The target was the DUF1934 domain-containing protein of Streptococcus sp. DD12.

Target sequence: MNTEIDVIEEVYQGEVVEKGATLYLRYRNQENEQVVLKGSDQEWVMSRFSRPKSIMRFSVEGLTQSFFVTHQGQLPIYIQTQSLVYEKNRSQVSMSYSLYLDAEGQEELAHYDLLVSWGNF

Starting nanobody, numbered sequentially along the chain: QVQLVESGGGLVQAGGSLRLACIASGRGFEFYDFAWFRQAPGKEREFVAAIKGFDSTTYYGESVKGRFTISRDNAKNTVYLQMNRLKPEDTAVYFCAARLVTRDGIRDPRRYDFWGQGTQVTVSS

Co-folded model of the target and the binder:
């Protein structure tokens, strides 16, 4: 039985900075928007400087409130992180998560798997 | 999760016009970016147009810029593609696609998670 999974792989030039226990990753995507990932053992935050700006928070300790910054104000979105694995010795972080319109998690809008690796290539 | 149904395709003479509609079901319409892609036989899927959630910023492929207009009607949960001055090379199956506004790569079909079944547009010379 063959199973095909669509995988998007992209490589960017970026910066890696460690401040204490927190790692910061910064790059510009294909639209030239700044993306900042920061995190540690149990929590990561991904900020994409787009319209709307998105600030997504990932934590295995439950549903987290994230938001979009629009010209009409901040609009909440909720993230359930099913897995978050940070392997500093492998320069990798991976997460599996779902997005919801409400804090009760009643209707899933989307589900994503994300793997981020960094290093000198 | 959002489900997409296209309509409005058909046969039209060169120089004519068609309006495609994409009806989205499900909650959270304004949280989605929508795009139209097209695929002619034997060719790769081509970006046609996109419209962002919230601020409705529009994007167009070079081959359709100035001739096609994408729009959205949040009250009807519908996205439109107005196609003017159609040419035989516009002949393709047109697909509506959607993704959450949290994604980047608005022209990249791999960045769209939800797809309609497609509607055929045929432009005769």
């Amino acid at each position: 039985m063959n199973t095909e999974i669509d995988v998007i792989e992209e490589v960017y030039q970026g910066e890696v900075v460690e401040k204490g226990a927190t790692l910061y990753l910064r790059y510009r995507n294909q639209e030239n928007e700044q993306v900042v990932l920061k995190g540690s053992d149990q929590e990561w935050v991904m900020s994409r400087f787009s319209r709307p700006k998105s600030i997504m928070r990932f934590s295995v300790e439950g549903l987290t409130q994230s938001f979009f910054v629009t010209h009409q104000g901040q609009l909440p979105i909720y993230i359930q992180t099913q897995s978050l694995v940070y392997e500093k010795n492998r320069s990798q972080v991976s997460m599996s998560y779902s997005l919801y319109l409400d804090a009760e998690g009643q209707e899933e809008l989307a589900h994503y798997d994300l793997l981020v690796s960094w290093g000198n290539f | 999760q959002v489900q997409l149904v296209e309509s409005g395709g058909g046969l039209v003479q060169a120089g004519g016009s068609l309006r495609l509609a994409c009806i989205a079901s499900g909650r959270g319409f304004e949280f989605y970016d929508f795009a139209w892609f097209r695929q002619a036989p034997g060719k790769e899927r081509e970006f046609v147009a996109a419209i962002k959630g919230f601020d409705s910023t529009t994007y167009y492929g070079e081959s359709v810029k100035g001739r096609f207009t994408i729009s959205r009607d949040n009250a009807k949960n519908t996205v439109y593609l107005q196609m003017n001055r159609l040419k035989p090379e516009d002949t393709a199956v047109y697909f509506c696609a959607a993704r959450l506004v949290t994604r980047d790569g608005i022209r990249d079909p791999r960045r769209y998670d939800f797809w309609g079944q497609g509607t055929q547009v045929t432009v005769s010379s």

All structures and binding effects described here were computed, not measured.

The first variant was Y32→R + D113→V. The binder's Y32, in CDR1, hydrogen-bonded to the backbone of target L109, while D113, in CDR3, hydrogen-bonded to and lay against target Y112. The predicted advantage went to the running best, here the starting design. Arginine only grazed L109, and valine met target T3 instead of Y112. The loss of both hydrogen bonds, and of two from the CDR3 backbone to target R48, was the likely cause.

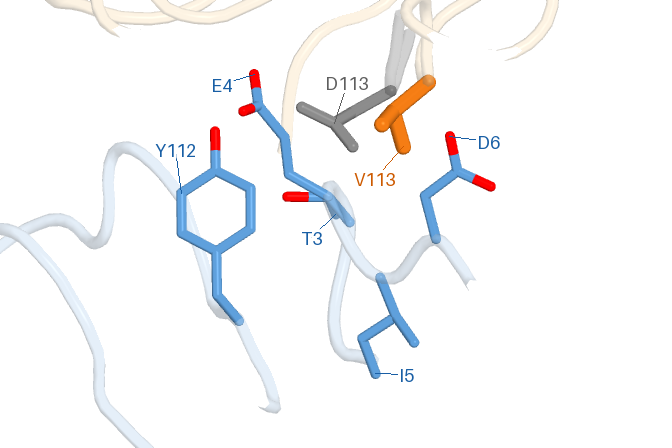
D113→V near target T3, D6 and Y112, with the old side chain gray, the new one orange and target residues blue. Only one of the repeated predictions is pictured each time, with dashes for its possible hydrogen bonds; the description keeps to bonds found in a majority of the models.

In F54→Y + D113→I, the aspartate was replaced along with a CDR2 phenylalanine that rested on target P52, F68, T70 and L75. The interface was predicted to become weaker. Tyrosine kept those contacts, but isoleucine could not hydrogen-bond to target Y112, which may have mattered more. Binder R27 also lost its salt bridge to target D102.

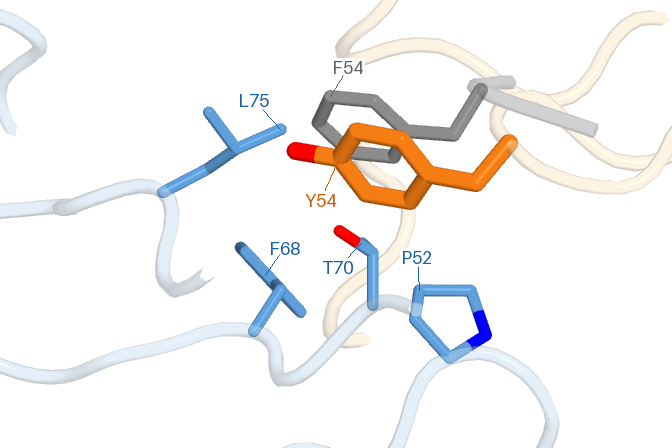
F54→Y beside target P52, F68, T70 and L75.

D55→A + R110→S replaced a CDR2 aspartate that formed a salt bridge with target R51 and a CDR3 arginine that leaned on target I8. This variant was modelled as a worse binder than the running best. Alanine touched R51 without balancing its charge, and serine made no lasting contact. Either loss could have contributed.

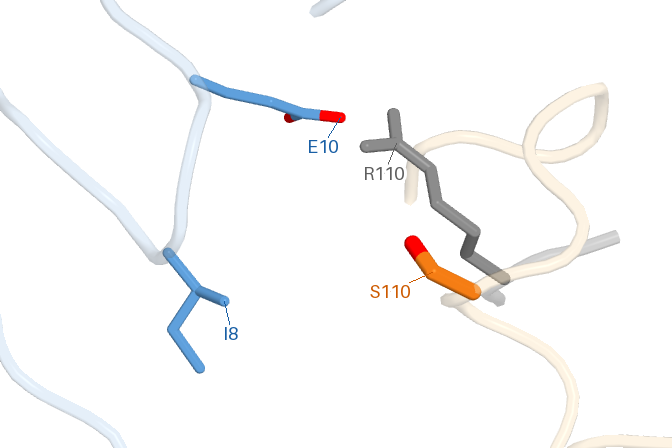
R110→S near target I8 and E10.

T57→R + R110→H altered the same contact with I8, together with a CDR2 threonine hydrogen-bonded to target R51. The binder was expected to bind about as before, and the running best was retained. Histidine preserved the I8 contact. The new arginine bonded to the backbone of R51 but brought two positive charges together, effects that perhaps cancelled.

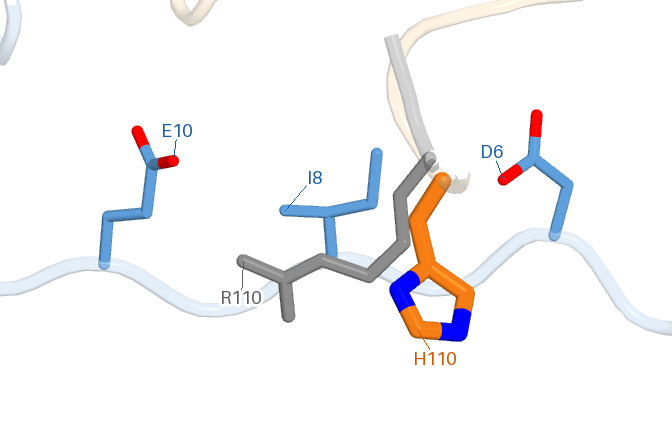
R110→H near target D6, I8 and E10.

G26→D + Y32→K + D55→T changed a CDR1 glycine that brushed target E107, the tyrosine bonded to target L109 and the aspartate paired with target R51. The predicted interface was poorer than that of the running best. The new aspartate found no partner, lysine scarcely reached L109, and threonine lay uncharged against R51. Again, lost polar bonds offered a plausible explanation.

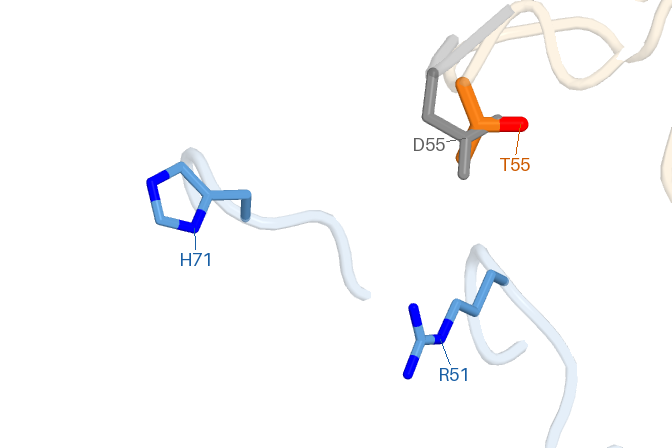
D55→T near target R51 and H71.

F54→L + R111→N replaced the ring covering target P52, F68, T70 and L75, and a CDR3 arginine that touched target I8 and paired with E10. The variant was predicted to engage the target about as tightly as the running best, and was not adopted. Leucine retained only P52 and F68, and asparagine made little contact. New interactions between binder L100 and target Y112 may have compensated.

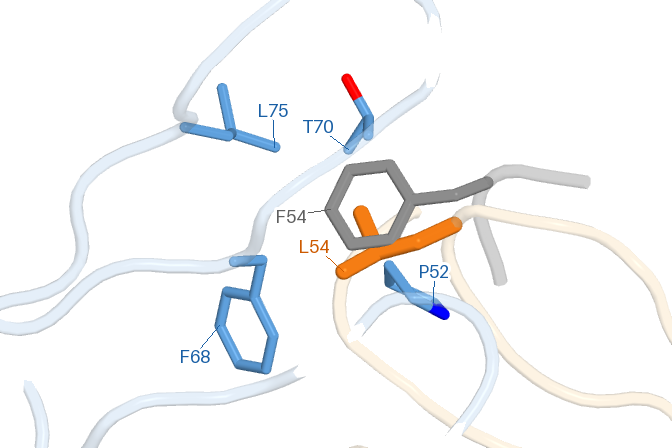
F54→L beside target P52, F68, T70 and L75.

K52→E + D113→V reversed the charge of a CDR2 lysine at the fringe of target R51 and P52, and removed the aspartate bonded to target Y112. The computed comparison favored the running best. Glutamate formed no salt bridge with R51, and valine had no stable partner. The binder also shifted, losing two CDR3 backbone bonds to target R48, which probably added to the cost.

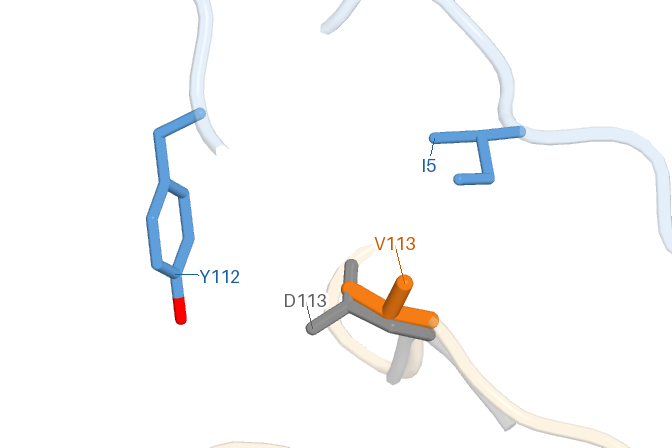
D113→V near target I5 and Y112.

L100→V + T102→I changed two CDR3 residues. The leucine lay against target L99, L109 and A110, and the threonine touched target M56 and F68 while its backbone bonded to R48. The interface was predicted to become stronger, and this variant became the running best. Valine gave up A110, but isoleucine kept the threonine's contacts and added target L99 and Y112. A larger nonpolar side chain plausibly suited this hydrophobic surface, although the two mutations were not tested separately.

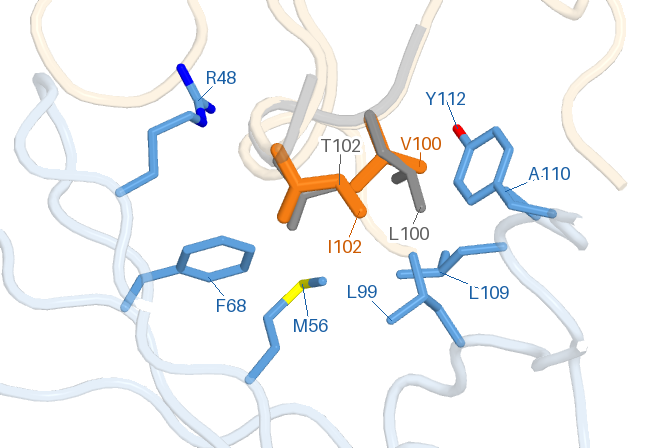
T102→I and L100→V among target R48, M56, F68, L99, L109 and Y112.

I102→P + D104→E replaced that isoleucine and a CDR3 aspartate that hydrogen-bonded to target N29 near the acidic E10 and E31. The variant was modelled as roughly as good a binder as the running best, which was kept. Proline touched target S54 and F68 but lost M56, L99 and Y112. The longer glutamate kept N29 and formed a salt bridge with target R48, possibly offsetting the reduced packing.

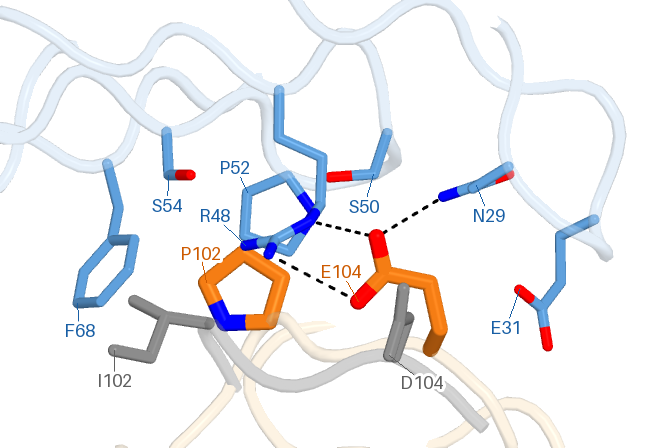
I102→P and D104→E near target N29, E31, R48, S54 and F68.

F54→Y + D113→V revisited the ring on the target's P52 and F68 patch and the aspartate bonded to target Y112, now also close to D6. Predicted binding was far weaker. Tyrosine lost F68, valine made no lasting contact, and binder I102 came away from target Y112. Every replacement of D113 had accompanied a decline, suggesting that its hydrogen bond mattered, though it was never mutated alone.

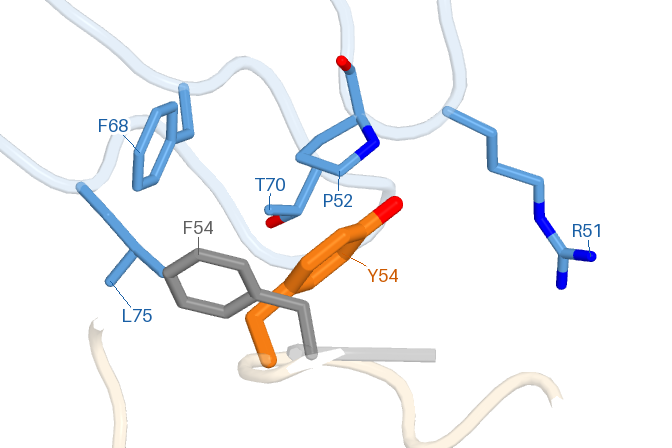
F54→Y beside target P52, F68, T70 and L75.

D55→R + I102→W exchanged the acidic partner of target R51 and the isoleucine seated on target M56, F68, L99 and Y112. The modelled interface was much poorer than that of the running best. Arginine lay against R51 with no salt bridge, and tryptophan gained target S54 and I77 at the expense of L99 and Y112. The charge reversal, the bulky ring or both could have been responsible.

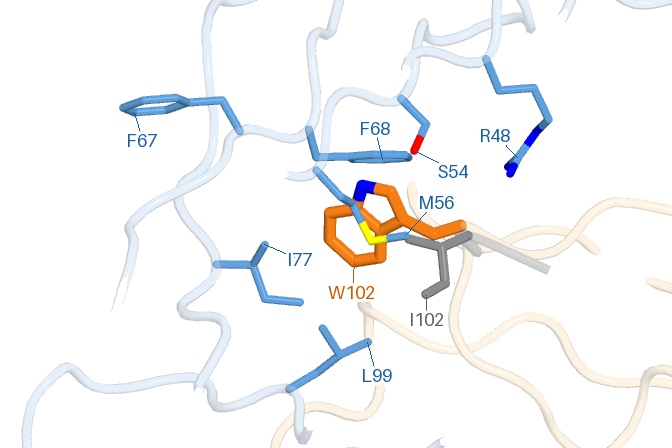
I102→W among target R48, S54, M56, F68, I77 and L99.

F31→V + G105→D changed a CDR1 phenylalanine touching target F68 and L101, and a CDR3 glycine whose backbone bonded to target E31. The variant was expected to engage the target about as tightly as the running best, which stayed in place. Valine kept only F68, and aspartate preserved the backbone bond while bringing a like charge near E31. These contacts did not explain the absence of a penalty.

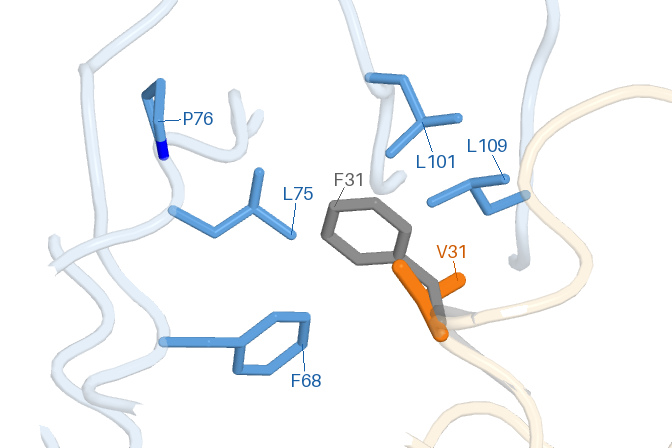
F31→V near target F68, L101 and L109.

G28→Y + F54→L replaced a CDR1 glycine that grazed target L101 and the ring on target P52, F68, T70 and L75. The running best held the predicted advantage. Tyrosine reached target L101, E107 and L109, but binder R27, F31 and Y32 each lost a contact, and leucine only skimmed its patch. Since F54→L had been tolerated earlier, the tyrosine may have disturbed its CDR1 neighbors.

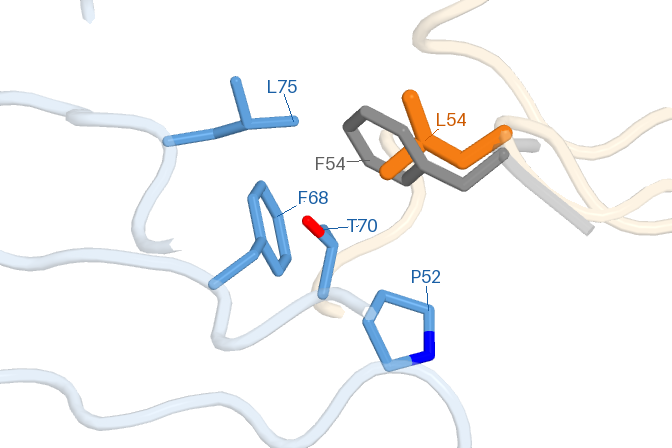
F54→L beside target P52, F68, T70 and L75.

F31→Y + T57→D + R111→Y altered the ring on target F68 and L101, a threonine by then without a stable partner, and the arginine on target I8 and E10. The interface was computed to be stronger, and all three mutations passed into the running best. Y31 added target I77 and L109 and hydrogen-bonded to the backbone of P76. D57 formed a second salt bridge with target R51, while binder D55 gained hydrogen bonds to target H71. Y111 lay on I8 and E10, replacing the salt bridge with a hydrogen bond. Each site plausibly helped, the tyrosines by combining packing with polar bonding, but their shares could not be separated.

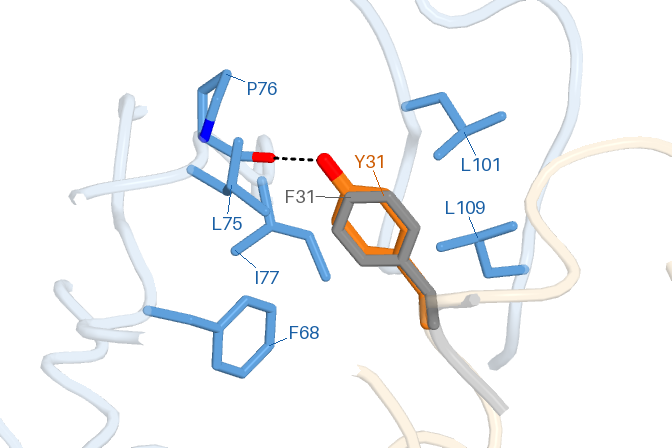
F31→Y among target F68, P76, I77, L101 and L109.

D57→F + Y112→G replaced the new partner of target R51 and the binder's own Y112, a CDR3 residue with no persistent target contact. This variant was a worse predicted binder than the running best. Neither new residue engaged the target, and binder D55 lost its hydrogen bonds to target H71. The weakened polar network was a likely cause, though glycine might also have loosened CDR3.

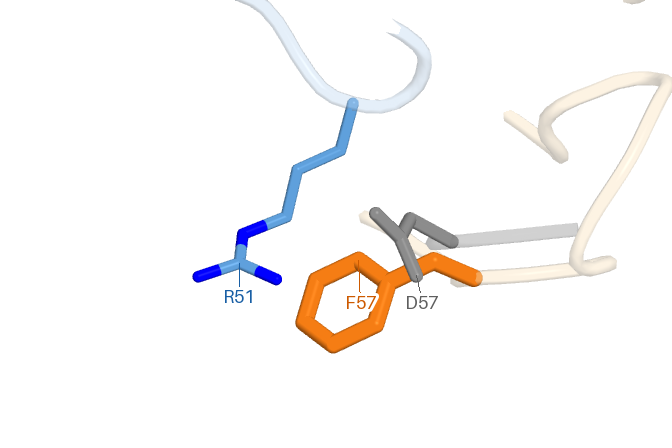
D57→F near target R51.

Y31→L + Y32→F + Y111→E changed three binder tyrosines, hydrogen-bonded respectively to target P76, L109 and E10. The binder was predicted to bind far less strongly. All three bonds disappeared: leucine kept only target F68 and L101, phenylalanine hardly met L109, and glutamate faced the like charge of E10. Lost hydroxyl groups, reduced packing and repulsion probably acted together.

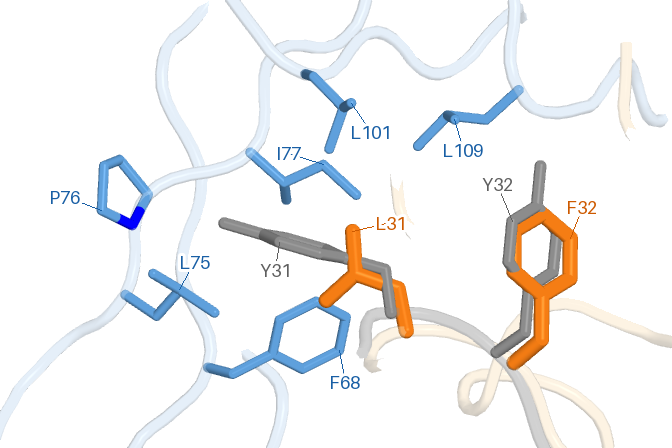
Y31→L and Y32→F near target F68, P76, I77, L101 and L109.

D55→G + I102→F + I106→L replaced the aspartate bonded to target R51 and H71, the isoleucine on the target's M56 and F68 surface, and a CDR3 isoleucine that touched and backbone-bonded to target E31. The computed interface fell below that of the running best. Leucine preserved its contacts, and phenylalanine traded target Y112 for S54 and I77. Glycine lost every contact, making it the likeliest cause, in line with the other D55 variants.

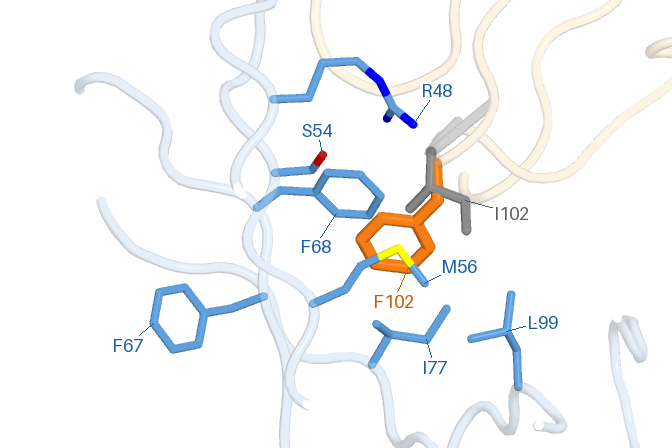
I102→F among target R48, S54, M56, F68, I77 and L99.

Y31→V + V101→H changed the tyrosine spanning target F68, P76, I77, L101 and L109, and a CDR3 valine on target P52 and F68. The variant was modelled to engage the target less tightly than the running best. Histidine kept both contacts and added a backbone bond to target R48, but the new valine made only glancing contact, and binder Y32 lost its hold on L109. Valine had been tolerated in place of F31, so the cost may have come from losing what tyrosine had added.

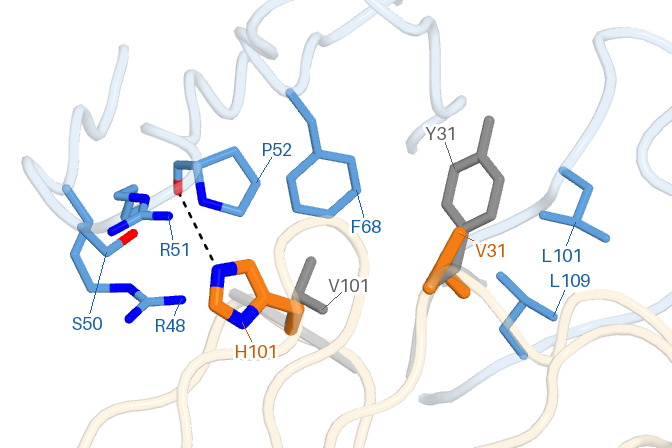
Y31→V and V101→H near target R48, P52, F68, L101 and L109.

The best design overall carried F31→Y + T57→D + L100→V + T102→I + R111→Y. Its interface was confidently modelled, and its predicted binding was far better than that of the starting nanobody.

Its sequence was: QVQLVESGGGLVQAGGSLRLACIASGRGFEYYDFAWFRQAPGKEREFVAAIKGFDSDTYYGESVKGRFTISRDNAKNTVYLQMNRLKPEDTAVYFCAARVVIRDGIRDPRYYDFWGQGTQVTVSS

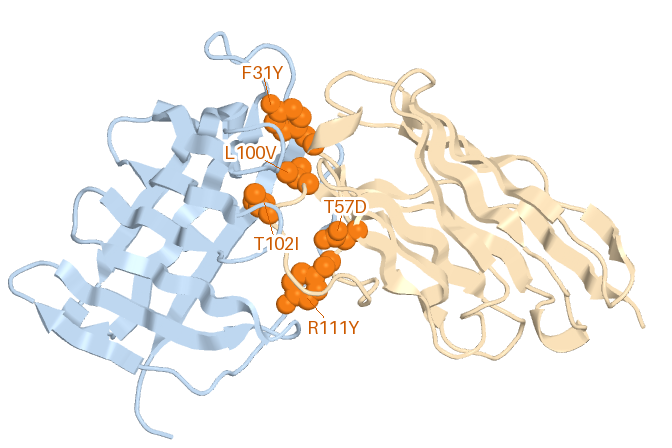
The whole final complex, with the target pale blue, the binder pale orange and side chains differing from the start as orange spheres.

The predictions favored nonpolar coverage of the target surface around M56, F68, L99 and L109, secured by polar bonds at its edges, although mutations were always assessed in combination. On the binder, this meant valine at 100, isoleucine at 102 and phenylalanine at 54, with the CDR3 backbone bonded to target R48 and E31. Tyrosines at 31, 32 and 111 supplied both packing and hydrogen bonds, to target P76, L109 and E10. Aspartates at 55 and 57 complemented target R51, and one at 113 bonded to target Y112. The predictions disfavored variants that removed D55 or Y32, or placed a hydrophobic residue at 113. Large aromatics at 102 and an acid at 111 also appeared only in weaker predicted binders, though always beside other potentially costly mutations.